# Mutations in a minibinder against an MGS-like domain-containing protein

The target is an MGS-like domain-containing protein from Bacteroidota.

Target sequence: MKNIVVIAHDAKKPELVQFLQERLEWLQGVNLLATGRTAEYIESKGIPCKHLSPGRSGGYTQITEMIDRGEVDIVIFLRDHKVVQPHHEDIRKLLEACNVHNIPLATNYASAELLIIGLIRKEVAERFKQKPE

Starting binder sequence: SVKKYLKEAMKLFNMMENGEGDKEELKREAQEVLEMVKEEMKNPNLTDFEKEILRIAFLLVIIVQQELR

Modelled complex:
């Protein structure tokens, strides 16, 4: 099963929920993980997920360490461009870890759509290589 | 057999890819296949081959629905 980490700034949490609600059938086959406040919001909308620590309480560092250990397949971080301090060093390190370890990263809705449909199409192609009769 | 679900899912996928047929009808047909595949997946006696066929059919109709949203 794929480990998918989702994070959203406060203003983007409704958009993240919409993205996930449109994909509920597929999500049942993945491990969905979220930082504390994002996880609480997602679950309040009926979407189960594994809770990581809140971002301000080491959750971003926790994700970075998981990426370094090869335990994360995809990161979706819906970022709000209006945030005056748009990043913390912990967020910057998380995004850099995605780059270093070649982890697919989406920072907006359009990129997340393309990333997930691309992943599904890739899985279909791989399963056809096993030559079902 | 479960191969009928894969055949129908492939048909809908190809129609979506080629821009053929009515968009709303394709979405409805894909939903019908999705529901039938989900029900068939509950069978505890499926072979590994049958599970693979159903998984492919499932993913194909998910793609159809997402692309035609």
């Amino acid at each position: 099963m794929k480990n998918i980490v989702v994070i959203a700034h406060d203003a983007k949490k409704p958009e993240l929920v919409q993205f996930l609600q449109e994909r509920l059938e597929w999500l049942q086959g993945v491990n969905l993980l979220a930082t504390g406040r994002t996880a609480e919001y997602i679950e309040s909308k009926g979407i189960p997920c594994k809770h990581l620590s809140p971002g301000r309480s080491g959750g971003y560092t926790q994700i970075t360490e998981m990426i370094d250990r090869g335990e994360v397949d995809i990161v979706i971080f819906l970022r709000d461009h209006k945030v005056v301090q748009p990043h913390h060093e912990d967020i910057r390190k998380l995004l850099e870890a995605c780059n270093v370890h070649n982890i697919p990263l989406a920072t907006n809705y359009a990129s997340a759509e393309l990333l997930i449909i691309g992943l599904i199409r890739k899985e279909v192609a791989e399963r056809f290589k096993q030559k079902p009769e | 057999s479960v191969k009928k679900y894969l055949k129908e899912a492939m048909k809908l996928f190809n129609m979506m890819e080629n821009g053929e047929g009515d968009k709303e009808e394709l979405k409805r047909e894909a939903q019908e296949v999705l529901e039938m595949v989900k029900e068939e997946m509950k069978n505890p006696n499926l072979t590994d081959f049958e599970k693979e066929i159903l998984r492919i059919a499932f993913l194909l109709v998910i793609i159809v629905q997402q692309e035609l949203r």

All structures and mutation effects described here are computed, and none is measured experimentally.

## E17D + L59V

With E17D + L59V, predicted binding is far weaker than for the starting design. Originally, binder E17 in helix 1 forms a salt bridge with target R121, and binder L59 in helix 3 rests against target I120, E123 and V124. The mutant cannot be placed reliably on the target. Both side chains become shorter and may fall short of their partners, but their effects cannot be separated.

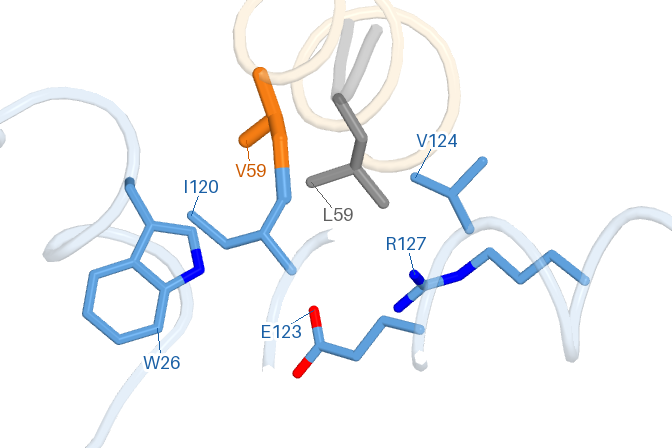
L59V near target I120, E123 and V124, with the old side chain gray, the new one orange and target residues blue. Only one of the repeated predictions is pictured each time, with dashes for its possible hydrogen bonds; some don't hold up in repeat predictions, and the text doesn't count them.

## F58R + I62L

F58R + I62L also makes predicted binding far weaker than at the start. The binder adopts a different pose, in which R58 has no lasting contact, whereas F58 lay against target E25. Binder position 62 goes from grazing target E25 and I120 to grazing F128.

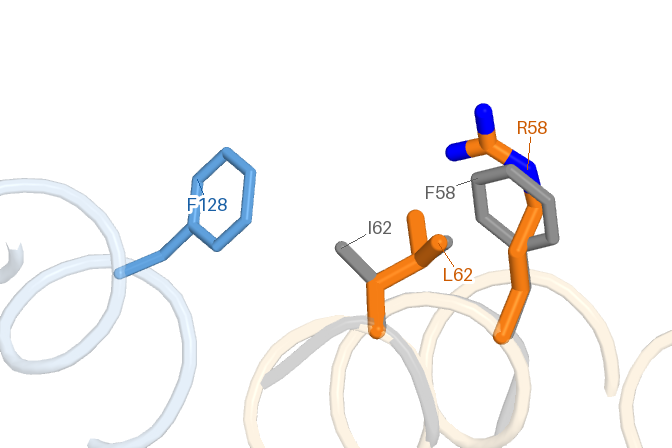
F58R + I62L with target F128, the old binder superimposed on the new pose.

## E17L + E52P

For E17L + E52P, predicted binding is far weaker than for the starting design, and no dependable pose emerges. The mutations remove the binder carboxylates that pair with target R121 and R127, respectively. Proline may also distort helix 3, since it cannot donate a backbone hydrogen bond.

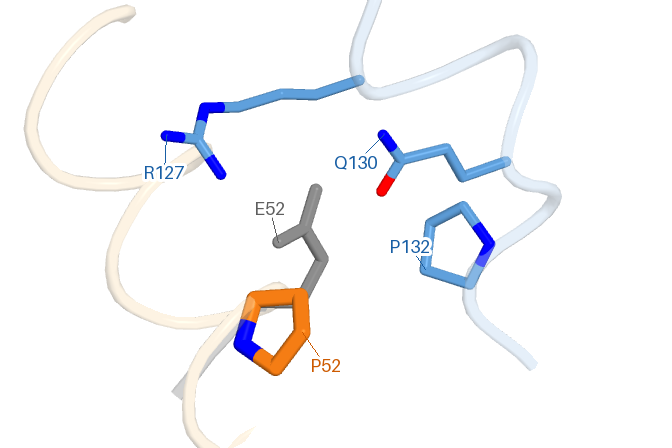
E52P near target R127, with the mutant superimposed on the earlier pose.

## E17D + K27W

E17D + K27W gives weaker predicted binding, leaving the starting design as the current lead. The pose changes, and binder position 17 trades its salt bridge with target R121 for one with R127. Binder position 27 in helix 2 has no persistent target contact before or after, and either mutation could underlie the shift.

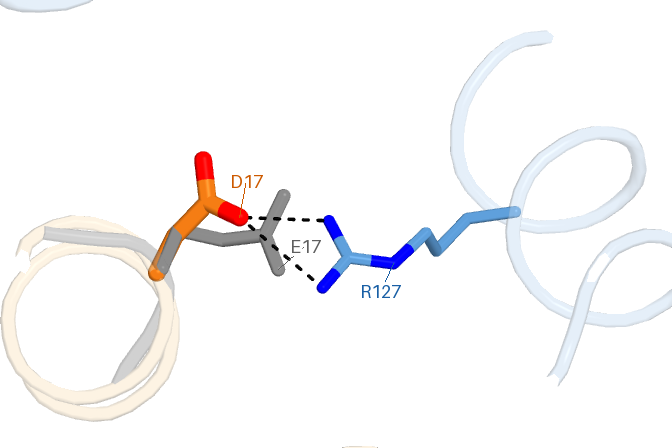
E17D beside target R127, with the old binder overlaid on the new pose.

## I62L

I62L alone weakens predicted binding relative to the starting design. Binder I62 only brushes target E25 and I120, whereas L62 packs against W26 and I120. This apparently closer contact does not explain the loss.

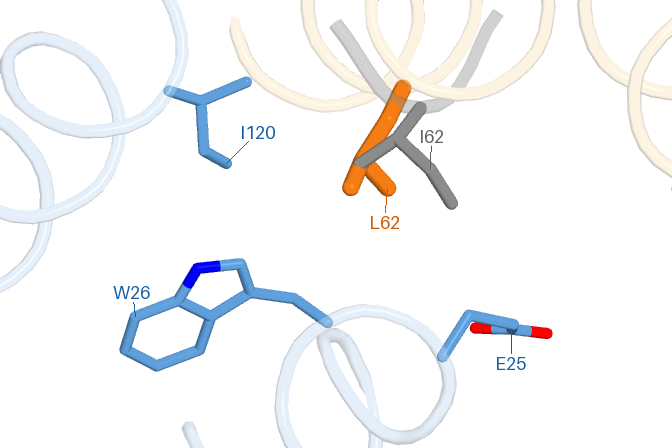
I62L beside target E25, W26 and I120.

## K7Y + Q66Y

With K7Y + Q66Y, predicted binding is stronger, and this mutant becomes the current lead. Near the end of helix 3, binder Y66 retains the glutamine's packing against target R23 and I117, reaches I120, and hydrogen-bonds to E25 and the backbone of W26. Binder I62 and E67 gain packing against target I120 and I117, respectively, while binder K38 loses its salt bridge and packing with target E25, and binder I63 loses target I117.

Tyrosine plausibly suits this site because its ring can cover nonpolar surface while its hydroxyl reaches polar groups. Binder position 7 has no steady partner in either form, so Q66Y is the likelier contributor, although it is not tested alone.

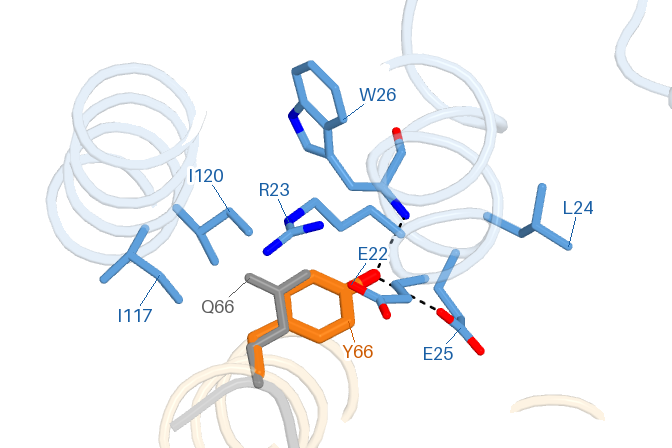
Q66Y among target R23, E25, W26, I117 and I120.

## F58R

F58R alone leaves predicted binding far weaker than that of the current lead. The binder's phenyl ring in helix 3 lies against target E25, and with arginine no reliable complex is found. A positive charge might seem a natural match for glutamate, but the result suggests that the ring's packing, or its support of the binder's fold, matters more.

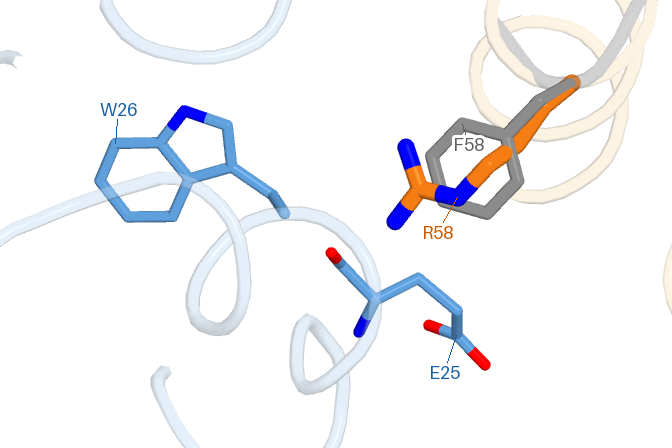
F58R near target E25 and W26, with the mutant overlaid on the earlier pose.

## Y66H + E67D

Y66H + E67D gives far weaker predicted binding, with no trustworthy pose. In the current lead, binder Y66 combines packing with hydrogen bonds, and binder E67 touches target I117 and pairs with R121. Histidine and aspartate are both shorter and may be unable to span the same distances.

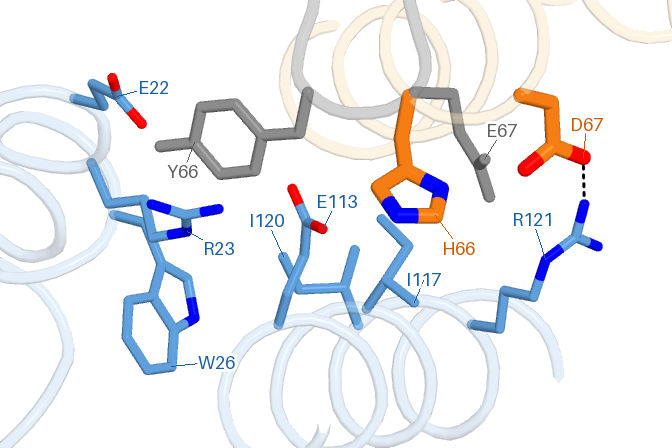
Y66H + E67D near target R23, W26, I117 and R121.

## M10L + F58H

For M10L + F58H, predicted binding is far weaker than for the current lead. Binder positions 10 and 58 still meet target F128 and E25, respectively. However, binder Y66 loses its hydrogen bonds and binder I62 its packing against target I120, while the starting contacts of binder K38 and I63 return. The mutations may therefore disturb the seating of helix 3 even while keeping their own partners.

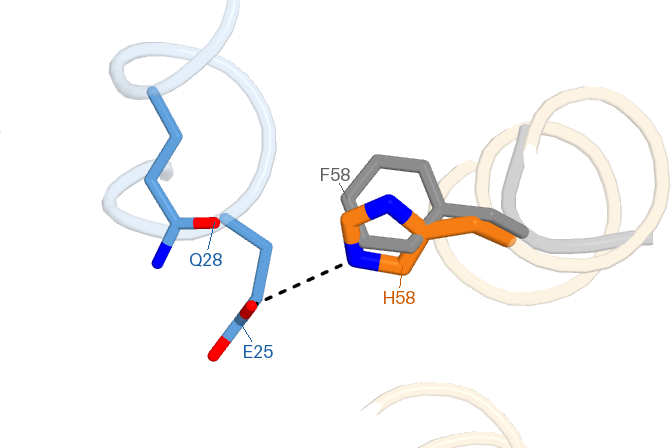
F58H beside target E25 and Q28.

## R55V + I56Y

R55V + I56Y makes predicted binding far weaker and the pose uncertain. In helix 3 of the current lead, R55 forms a salt bridge with target E123 and lies along R127 despite their like charges, while binder I56 sits against target R127 and F128. Valine cannot keep the salt bridge, and tyrosine may be too bulky for the space that isoleucine fills.

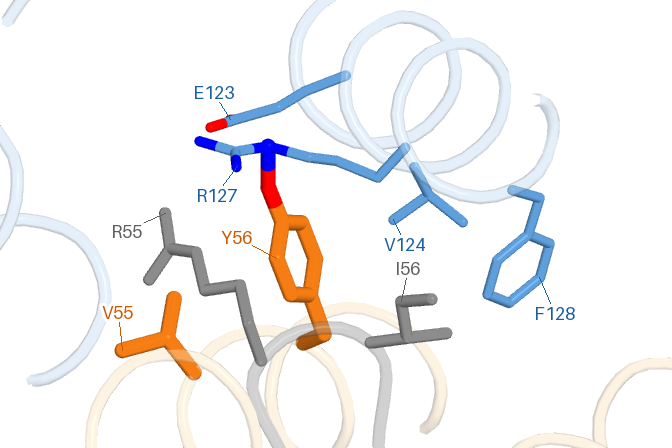
R55V + I56Y near target E123, V124, R127 and F128.

## I62L on the K7Y + Q66Y background

When I62L is made in the current lead, predicted binding is essentially unchanged, and the mutation is not kept. The side chain stays against target E25 and exchanges I120 for W26. Binder Y66 loses its hydrogen bonds, while binder K38 regains packing and a salt bridge with target E25. These changes may offset each other. The same mutation is unfavorable in the starting design, so its effect appears to depend on the surrounding sequence.

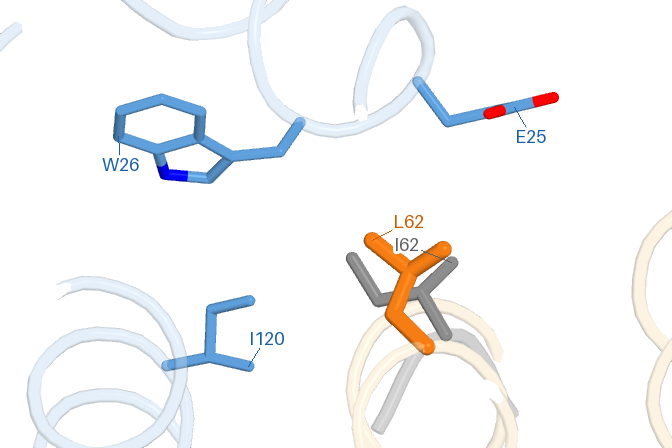
I62L with target E25, W26 and I120.

## M41Q

M41Q strengthens predicted binding and joins K7Y + Q66Y in the current lead. Neither methionine nor glutamine at this helix 2 position makes lasting contact with the target, so direct contacts do not explain the gain. An effect on the binder's own conformation is possible.

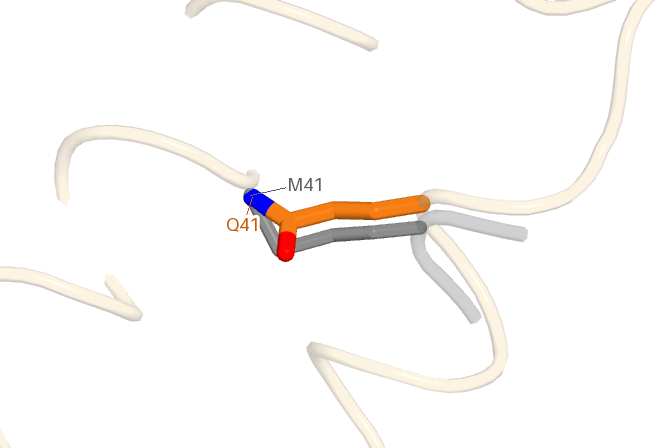
M41Q, with no target residue close enough to be drawn.

## R55W + Y66N

With R55W + Y66N, predicted binding is far weaker than for the current lead. The binder moves to another pose, where neither new residue engages the target consistently. Binder position 55 gives up its salt bridge with target E123, and position 66 loses its packing and its hydrogen bonds to the backbone of target R23 and W26. Losing anchors toward both ends of helix 3 could account for the move.

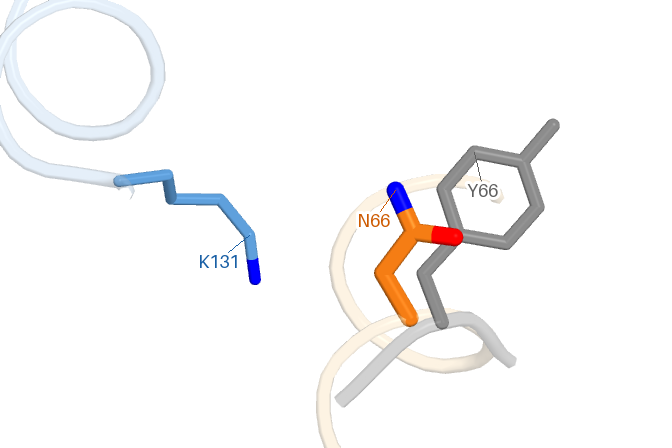
Y66N with target K131, the old binder superimposed on the new pose.

## I53W + Q65I

I53W + Q65I yields stronger predicted binding, and both mutations are carried into the current lead. The two positions lie in helix 3 but have no persistent target contact before or after, which leaves the gain unexplained. They may influence how the binder's helices pack together, and neither can be credited separately.

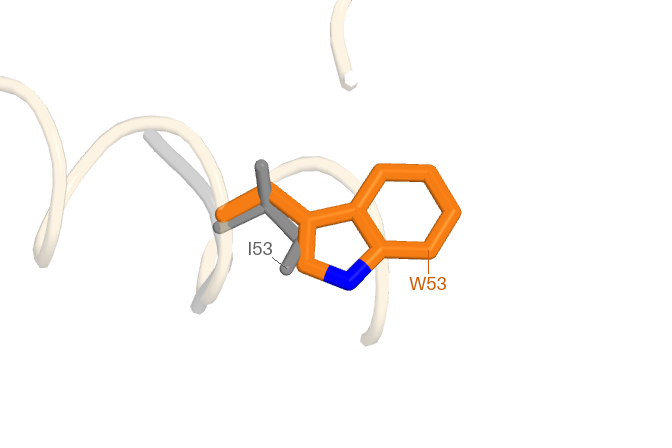
I53W, with no target residue near enough to show.

## Y66F + E67D

For Y66F + E67D, predicted binding is far weaker, and the binder has no well-defined placement. Phenylalanine keeps the ring but lacks the hydroxyl of binder Y66, a residue that hydrogen-bonds to target E25 and the backbone of R23 and W26. E67D may also strain the salt bridge to target R121, so the loss cannot be assigned to the hydroxyl alone.

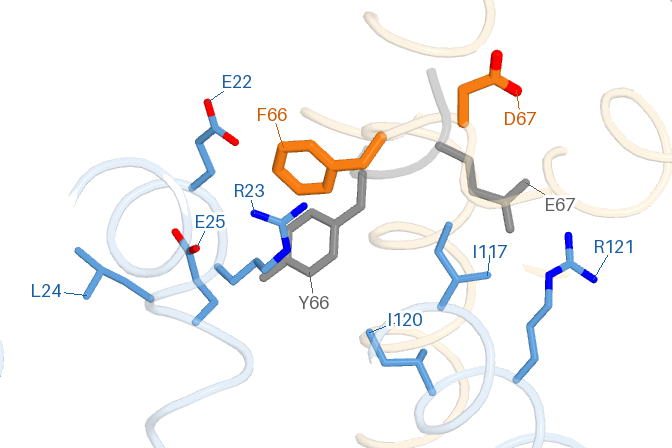
Y66F + E67D near target R23, E25, I117 and R121.

## K3M + Y66E

K3M + Y66E weakens predicted binding relative to the current lead. Binder E66 still packs against target R23 and I117 and gains a salt bridge with R23, but lacks the tyrosine's hydrogen bonds and its contacts with W26 and I120. Binder position 3 loses a marginal contact with target E133.

Elsewhere, binder M10 leaves target F128, and binder I62 leaves target E25 and W26. Target E25 pairs again with binder K38 but also approaches the like-charged binder E35. The added salt bridges apparently do not make up for these losses.

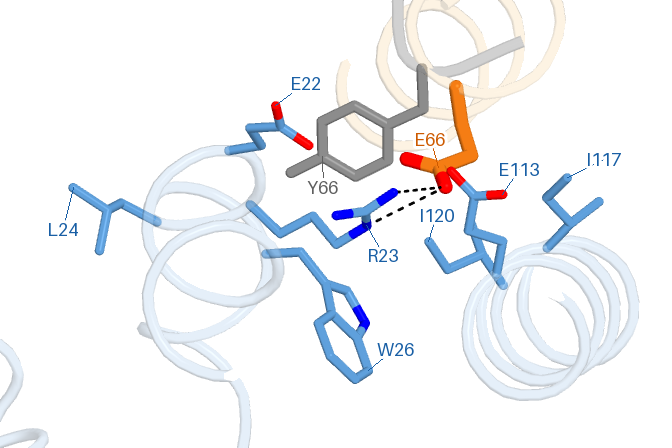
Y66E among target R23, W26, I117 and I120.

## F49Y + Y66T

With F49Y + Y66T, predicted binding is far weaker. Binder position 49 has no stable target contact in either the current lead or the mutant. Binder T66 retains only target I117, and binder I62 loses target W26 and I120. Threonine is probably too small to fill the tyrosine's site or reach its hydrogen-bond partners.

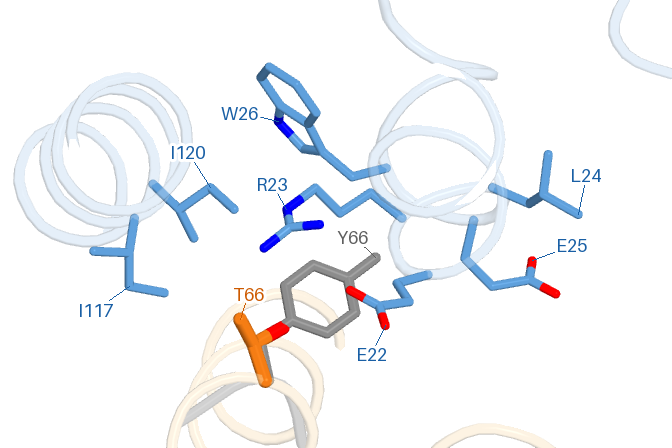
Y66T near target R23, W26, I117 and I120.

## Y66K

Y66K alone gives far weaker predicted binding, and no reliable pose is found. This mutant isolates the importance of binder position 66. Lysine offers neither ring nor hydroxyl, and its positive charge would lie near target R23, which may add repulsion to the loss of packing and hydrogen bonds.

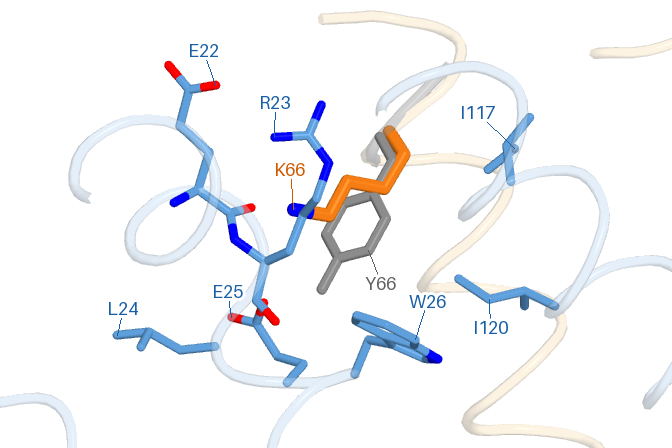
Y66K near target R23, E25 and W26, with the mutant superimposed on the earlier pose.

## L59Y + R69K

L59Y + R69K makes predicted binding far weaker than that of the current lead. Binder Y59 meets the same target residues as leucine, I120, E123 and V124, although binder E52 no longer packs against target R127. At the binder's C-terminus, K69 replaces a hydrogen bond to the backbone of target E22 with a salt bridge to that residue, and stays near the like-charged R23. These modest changes do not readily explain so large a loss, though crowding by the tyrosine is possible.

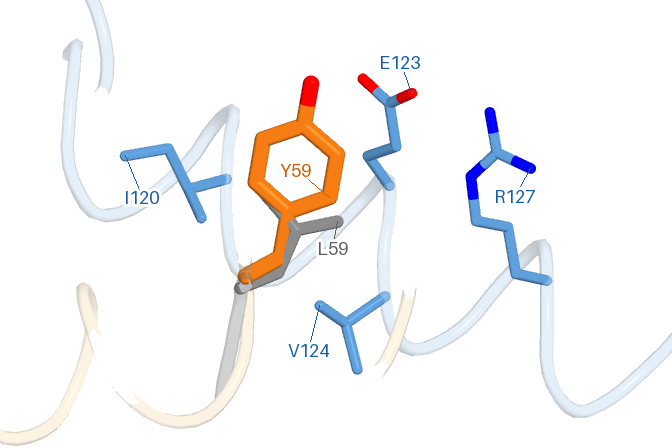
L59Y against target I120, E123, V124 and R127.

## K7Y + M41Q + I53W + Q65I + Q66Y

The best design carries K7Y + M41Q + I53W + Q65I + Q66Y. Its predicted binding is far stronger than that of the starting design, and its interface is modelled with confidence. Of the mutated residues, only Y66 contacts the target consistently.

Final binder sequence: SVKKYLYEAMKLFNMMENGEGDKEELKREAQEVLEMVKEEQKNPNLTDFEKEWLRIAFLLVIIVIYELR

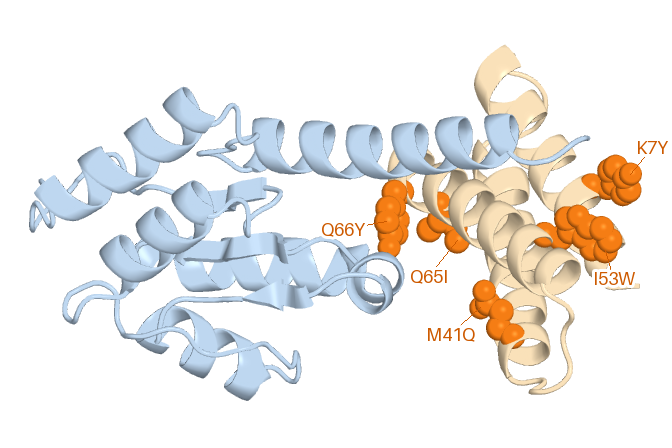
The final complex, with the target pale blue, the binder pale orange and side chains that differ from the start as orange spheres.

The predictions favor a binder helix that lays nonpolar side chains along target I117, I120, V124 and F128. Binder I56, L59, L60, I62 and I63 supply this aliphatic face, supported by binder M10 on target F128, F13 on target R121, and L34 and F58 on target E25. At binder position 66 they favor tyrosine, which packs among target R23, W26, I117 and I120 while hydrogen-bonding to E25 and the target backbone. Around this core they favor long, complementary charged residues: binder E17 and E67 for target R121, binder E52 for target R127, and binder R55 for target E123.

The predictions argue most directly against arginine at binder position 58 and lysine at 66, and give no reason to replace I62 with leucine. Paired mutations also suggest avoiding other replacements of Y66, shortened or missing salt-bridge partners, changes of size at 56 and 59, and proline in helix 3. Positions outside the interface still merit attention, since M41Q and I53W + Q65I strengthen predicted binding without steady target contacts of their own.